# Designing a minibinder against a Fusarium SnoaL-like domain-containing protein

The target is a SnoaL-like domain-containing protein from the Fusarium sambucinum species complex.

Target sequence: MSQTTSKAGEFRSLYQKYIESFNTRDFEVMKSFYASPVNVMDKRQEPDDIIAMCKYLLESFPDWKGEVRHIVIEGDYMTVHFKDSGTHQGEFRGYQATGRKVETTEVSLYHVVDGKFAEVWPLVDFDTVVEQIK

Starting binder sequence: SASLAELLKDNWYALLPVVLAIVRRVAASDTDDDDAAEREFDRDFRALFGGSLRRVYRHFRREVRERRRARRARRRAR

Here is the predicted structure of the unmutated complex.
């Protein structure tokens, strides 16, 4: 069967459901997309750890959102390019809330195994965020 | 010279795997006493960071509490 076309369509559909769960703050659904355990930046973690980090970020930028720009799929790997944005409404890296809007780039790589994210390398350019709130 | 708190403020995320390991261990503790579990988190976090990184501390202490509540809810549903 058209494995490459079907797989790519499946990964895109999977990701759209995933990012919608983040955008609606449905964390039980969001964590269900991850394997347990899951490797994050080559370290063994659990889906709850990923959610805890999302919640930490949302304390500083409650309206944080990711706009998917490009998805590149090769085999069982998916790279997602985002434009991320938010408003600085809580302490972040020592800087108290400024009310400023921030915008940055994220490139995240996912290894998809049995329909779940088994490995993720989430690379968000937080240095650019810090430059905007200094 | 920069204080330890200031150095960790800029670089605490490099120690995130350690913080998460503490959270996982304390949240999975067999004690039924949630206050004792939170005090264990407090001790281990303070050993690493002293009184610094108050928002990181509050966030992950809350995470311990939430994980333990979720475990109890699953046990009651059985």

All structures and binding outcomes here are a model's predictions, and none comes from a laboratory measurement.

## Mutant 1: K9N

The starting binder is the first parent sequence. Its K9, in helix 1, rests against target loop residues R93 and G94. What does a shorter, neutral asparagine do here?

Prediction: The mutant is about as likely to bind, by the model, and the parent sequence stays. N9 touches only R93, which binder Y13 no longer reaches. These contacts appear to matter little.

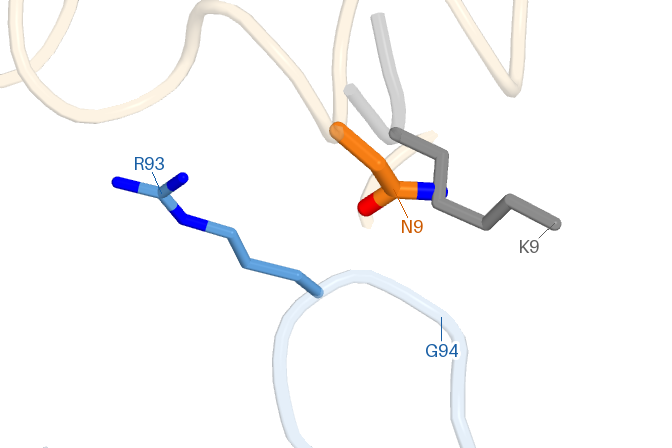
K9N beside target R93 and G94, with the old side chain gray, the new one orange and target residues blue. Only one of the repeated predictions is pictured each time, with dashes for its possible hydrogen bonds; the description keeps to bonds found in a majority of the models.

## Mutant 2: R67H

Binder R67, in helix 4, lies against target D48, hydrogen-bonds to its backbone and forms a salt bridge with target D49. How does histidine compare?

Prediction: By the model, binding is less likely, and R67 is kept. The mutant has no reliable placement on the target. Histidine is shorter and mostly uncharged, so it probably serves this acidic patch poorly.

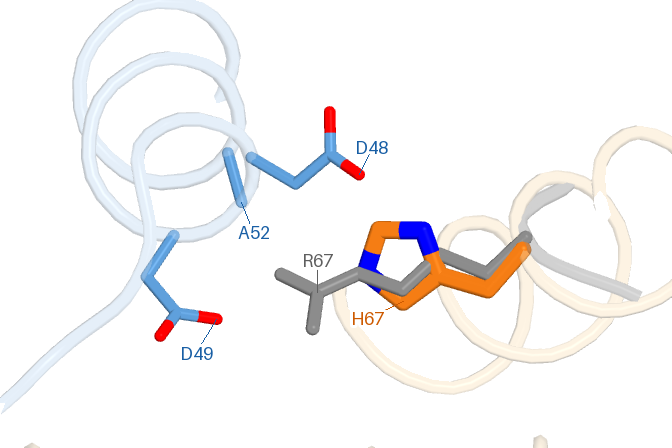
R67H with target D48, D49 and A52.

## Mutant 3: R55K, R62S and E63L

In binder helix 4, R55 hydrogen-bonds to target Y56, S60 and E91 and forms salt bridges with target E59 and E91. Binder R62 also pairs with E59, while binder E63 touches target A52. What follows from replacing all three?

Prediction: This combination is less likely to bind, by the model, and is dropped. Its pose is uncertain. Lysine offers fewer hydrogen bonds than arginine and serine cannot form a salt bridge, but no single replacement can be blamed.

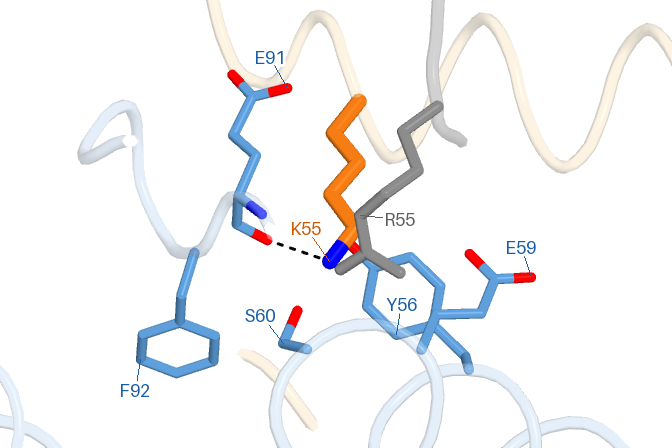
R55K with target Y56, E59, S60, E91 and F92.

## Mutant 4: F60R

Binder F60, in helix 4, sits against target M53. What happens with arginine in its place?

Prediction: The model rates the mutant less likely to bind and cannot place it with confidence. F60 stays. A charged group is presumably a poor substitute for a ring beside nonpolar methionine.

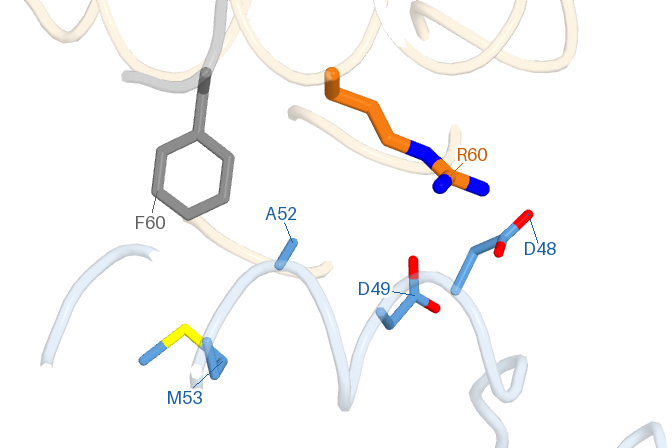
F60R overlaid on the parent pose, with target D48, D49, A52 and M53.

## Mutant 5: Y13F, L20M and R24F

In binder helix 2, Y13 touches target R93, L20 lies against target D49, and R24 forms a salt bridge with D49. How does a more hydrophobic set fare?

Prediction: Binding becomes less likely, by the model, so the parent sequence stands. No dependable pose emerges. Removing the positive partner of D49 is a plausible cause, though the three effects cannot be separated.

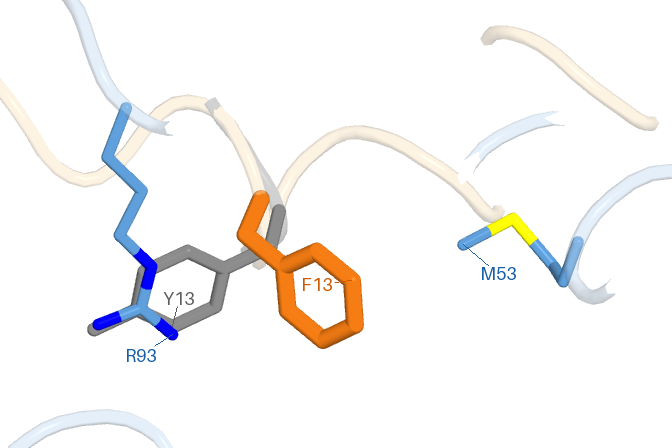
Y13F overlaid on the parent pose, with target M53 and R93.

## Mutant 6: K9R, D10W and E63K

Binder K9 contacts target R93 and G94, binder loop residue D10 grazes R93, and binder E63 touches target A52. What is the effect of adding bulk and positive charge?

Prediction: The mutant is less likely to bind, by the model, and is set aside without a well-defined pose. Replacing D10 removes a negative charge near target R93, but the contacts do not identify the cause.

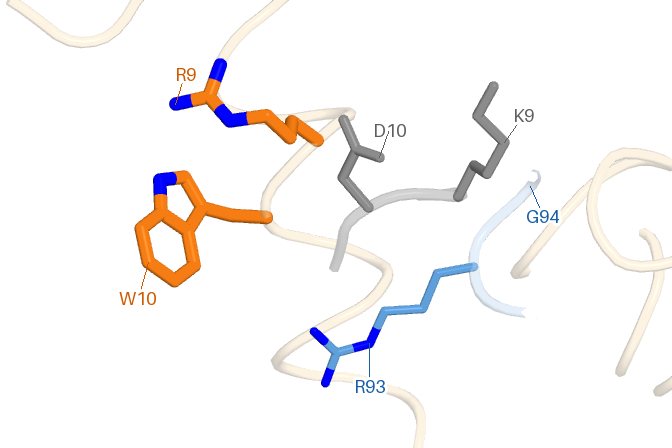
D10W and K9R overlaid on the parent pose, with target R93 and G94.

## Mutant 7: R67M

Binder R67 engages the backbone of target D48 and the charge of target D49. What does long, flexible methionine do here?

Prediction: The model finds binding less likely and gives no trustworthy pose, so arginine remains. Methionine has much of the length but neither the charge nor the hydrogen-bond donors, suggesting that reach alone is insufficient.

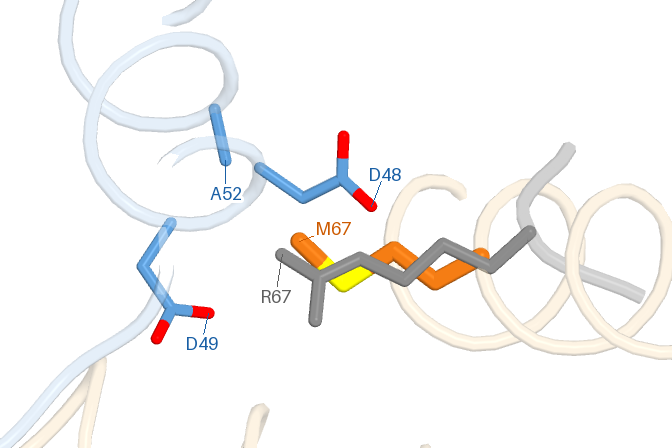
R67M with target D48, D49 and A52.

## Mutant 8: R55N

Binder R55 links target Y56, E59, S60 and E91 through polar contacts. How does asparagine compare as the only replacement?

Prediction: This mutant is less likely to bind, by the model, and is discarded. Its position on the target is unresolved. Asparagine can hydrogen-bond, but is probably too short to span these partners and has no charge for the glutamates.

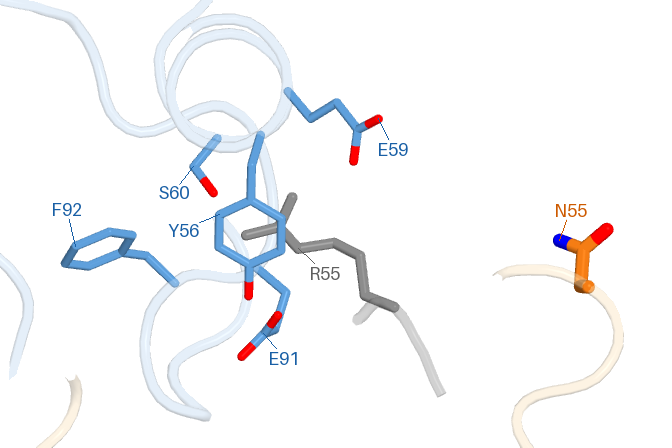
R55N overlaid on the parent pose, with target Y56, E59, S60, E91 and F92.

## Mutant 9: R24K

Binder R24 lies against target D49 and forms a salt bridge with it. What comes of exchanging one positive side chain for another?

Prediction: The mutant is more likely to bind, by the model, and becomes the parent sequence. K24 keeps the salt bridge and adds a hydrogen bond to target Q45. Binder L20 gains contact with target M53, while binder Y13 leaves target R93. Lysine's compact tip may let helix 2 settle more snugly.

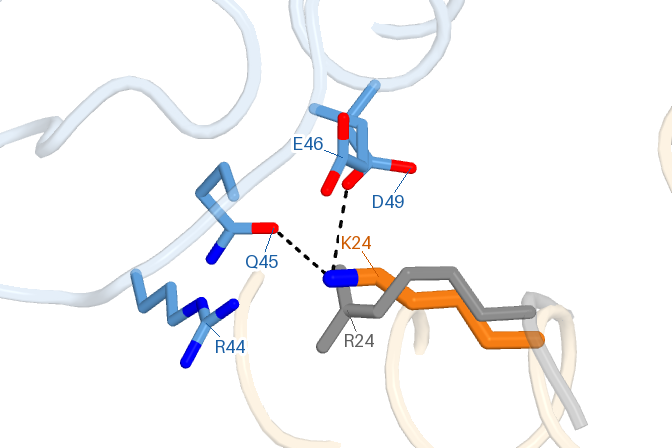
R24K with target R44, Q45, E46 and D49.

## Mutant 10: H59F

Binder H59, in helix 4, lies against target K55, Y56 and E59, hydrogen-bonding to E59 and the backbone of target A52. What does a nonpolar ring do here?

Prediction: By the model, binding is more likely, and F59 joins the parent sequence. It touches the same three side chains without either hydrogen bond, and binder R55 loses its salt bridge to target E91. Covering the tyrosine ring and neighboring carbon chains seems to outweigh these losses.

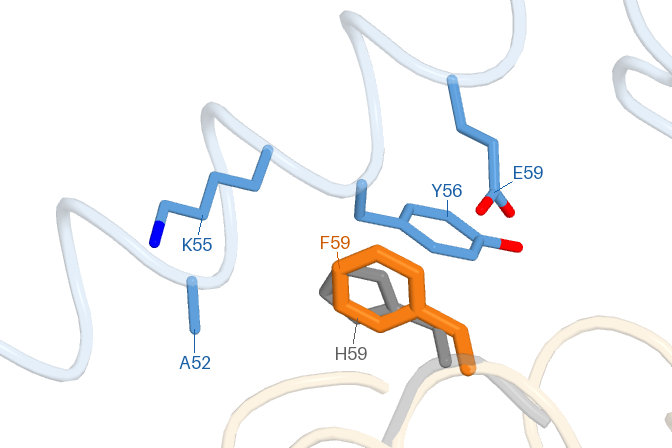
H59F with target A52, K55, Y56 and E59.

## Mutant 11: Y13F, K24S and R55H

Binder Y13 now touches target M41 and P122 and hydrogen-bonds to the P122 backbone. Binder K24 pairs with target D49, while binder R55 hydrogen-bonds to target Y56 and S60. How do these replacements fare together?

Prediction: The mutant is far less likely to bind, by the model, and is not kept. F13 shifts to target M53 and F126, S24 only brushes D49, and H55 touches target Y56 and E91 without hydrogen bonds. Binder D10 and W12 lose contact with target R93 and L57, respectively. The missing polar links may explain the drop, but none is tested alone here.

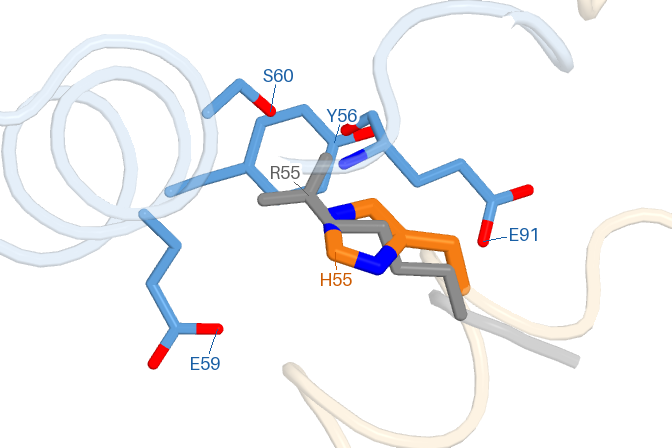
R55H with target Y56, E59, S60 and E91.

## Mutant 12: Y13H

Binder Y13 rests on target M41 and P122, with a hydrogen bond to the latter's backbone. What changes with histidine?

Prediction: The model judges binding less likely, so tyrosine stays. H13 retains only the M41 contact. Its smaller, more polar ring probably fills this hydrophobic area less well.

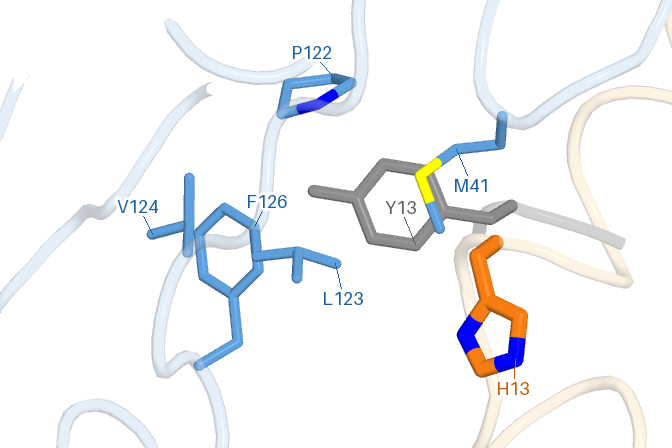
Y13H with target M41, P122, L123, V124 and F126.

## Mutant 13: R67Q

Binder R67 still bonds to the backbone of target D48 and pairs with target D49. How does a neutral hydrogen-bond donor compare?

Prediction: Binding is far less likely, by the model, and no convincing pose is found. R67 stays. Histidine, methionine and glutamine all fall short, which points to a need for positive charge on a long side chain.

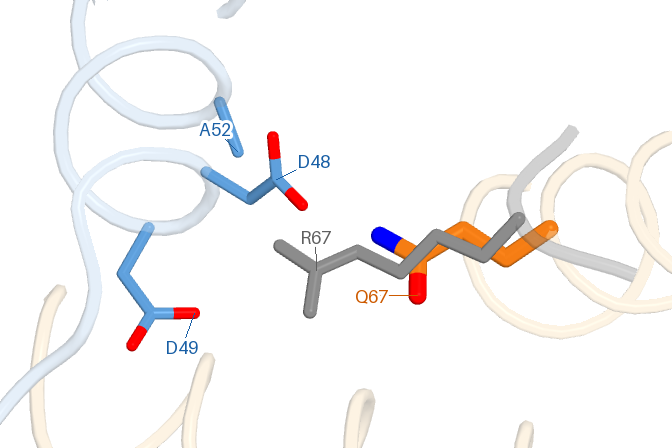
R67Q with target D48, D49 and A52.

## Mutant 14: F59A

Binder F59 covers target K55, Y56 and E59. What happens when it is trimmed to alanine?

Prediction: The model makes this mutant much less likely to bind and cannot settle on a pose. F59 is retained. With phenylalanine ahead of both histidine and alanine, the position appears to need bulk as well as nonpolar character.

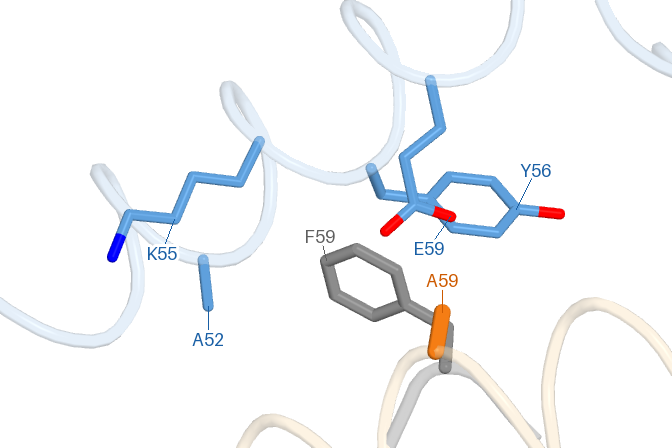
F59A with target A52, K55, Y56 and E59.

## Mutant 15: L20K

Binder L20 sits against target D49 and M53. What does lysine do between an acidic and a nonpolar neighbor?

Prediction: The mutant is far less likely to bind, by the model, and leucine stays. The pose is uncertain. D49 already pairs with binder K24 and R67, so another charge may add little while spoiling the fit against M53.

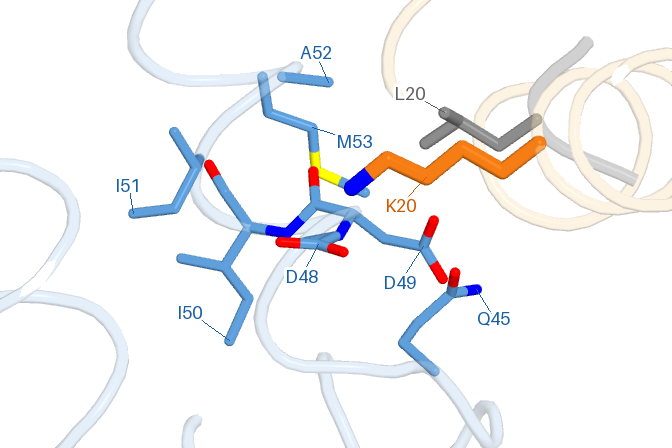
L20K overlaid on the parent pose, with target Q45, D48, D49, I50, I51, A52 and M53.

## Mutant 16: R58T

Binder R58, in helix 4, has no consistent contact with the target. What is the effect of threonine?

Prediction: The likelihood of binding is essentially unchanged, by the model, and the parent sequence is kept. T58 makes no lasting contact either, which fits a position outside the interface.

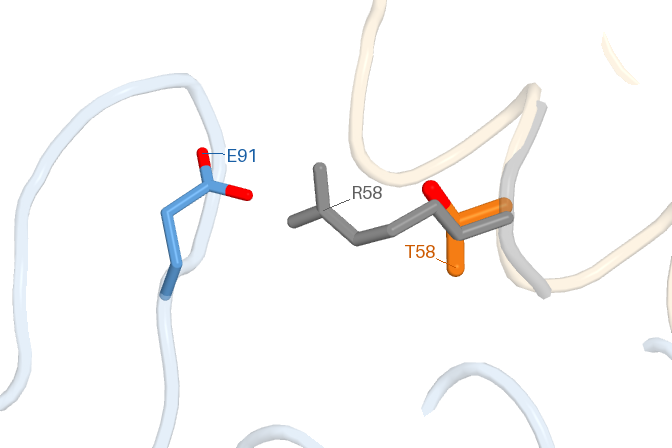
R58T with target E91.

## Mutant 17: P17A and A21E

In binder helix 2, P17 touches target K43, while A21 has no regular partner. How do alanine and glutamate fare?

Prediction: Together they make binding more likely, by the model, and both enter the parent sequence. A17 lightly touches target K43 and Q45, E21 grazes target R44, and binder D10 stops resting on target R93. Removing proline may steady the helix, and glutamate may suit the basic strand, but neither effect is isolated.

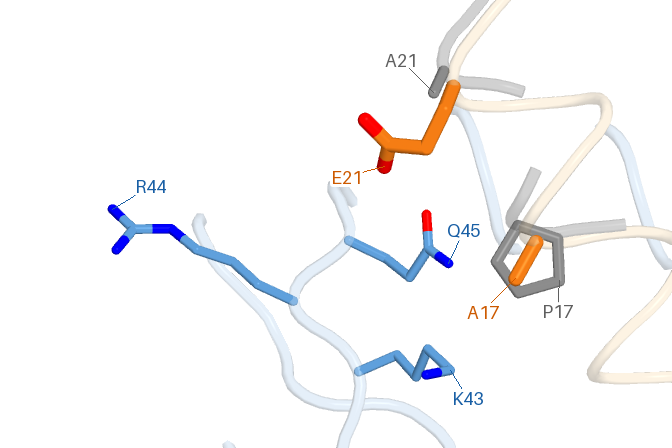
P17A and A21E with target K43, R44 and Q45.

## Mutant 18: F49E

Binder F49, in helix 3, makes no persistent target contact. What does glutamate do here?

Prediction: By the model, the mutant is far less likely to bind, and F49 stays. E49 only skims target R93 and G94. Binder N11 gains contact with target M41, and binder F60 with target A52 and M53. However, binder Y13 loses M41 and its hydrogen bond to target P122, and binder D10 loses a backbone hydrogen bond to R93. Such scattered changes suggest that F49 supports the binder's own fold.

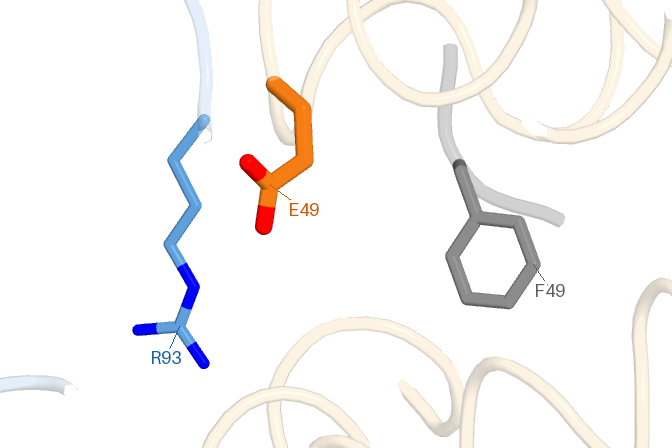
F49E with target R93, the old binder overlaid on the new pose.

## Mutant 19: Y13F, R46D and Y57R

Binder Y13 touches target M41, M53 and P122 and hydrogen-bonds to the P122 backbone. Binder R46 in helix 3 and Y57 in helix 4 have no stable target contacts. What results from these three replacements?

Prediction: The mutant is more likely to bind, by the model, and all three are carried forward. F13 gives up the hydrogen bond but keeps its neighbors and adds target V124. D46 and R57 remain off the interface. Better hydrophobic contact is plausible, but Y13F also appears in two unfavorable combinations and is never tested alone, so the credit is uncertain.

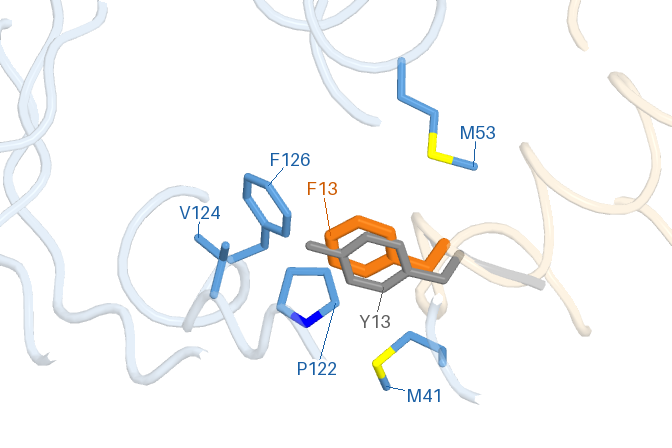
Y13F with target M41, M53, P122, V124 and F126.

## The final design

Mutant 19 is the best design overall, carrying Y13F, P17A, A21E, R24K, R46D, Y57R and H59F. By the model, it is far more likely to bind than the starting binder, and its interface is confidently predicted.

Final binder sequence: SASLAELLKDNWFALLAVVLEIVKRVAASDTDDDDAAEREFDRDFDALFGGSLRRVRRFFRREVRERRRARRARRRAR

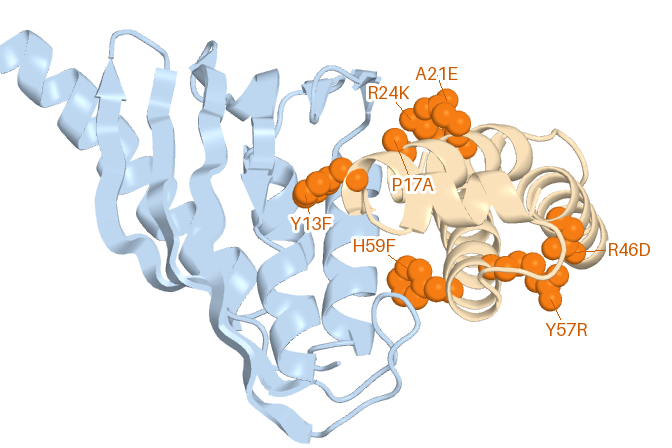
The final complex, with the target pale blue, the binder pale orange and side chains that differ from the start as orange spheres.

## What this target wants from a binder

The predictions favor a hydrophobic center built from binder helices 2 and 4. Binder W12, never varied, touches target M53, Y56, L57, F92 and F126. A large ring at binder position 13 covers target M41, M53, P122 and V124. Binder L16, L20, V56 and F60 fill in around target M53 and Y56, and binder F59 supplies a bulky nonpolar ring against target K55, Y56 and E59.

Around that center, the predictions favor long, positive side chains facing the target's acids: binder K24 and R67 at D49, and binder R55 and R62 at E59, although R62 is never tested alone. Binder A17 and E21 are favored as a pair beside the target's K43 and R44, while binder positions 9 and 58 each tolerate a smaller polar residue.

The predictions argue against neutral replacements at binder positions 55 and 67, positive charge at 20 or 60, histidine at 13 and alanine at 59. They also disfavor glutamate in place of binder F49, which seems to matter even without a steady contact with the target.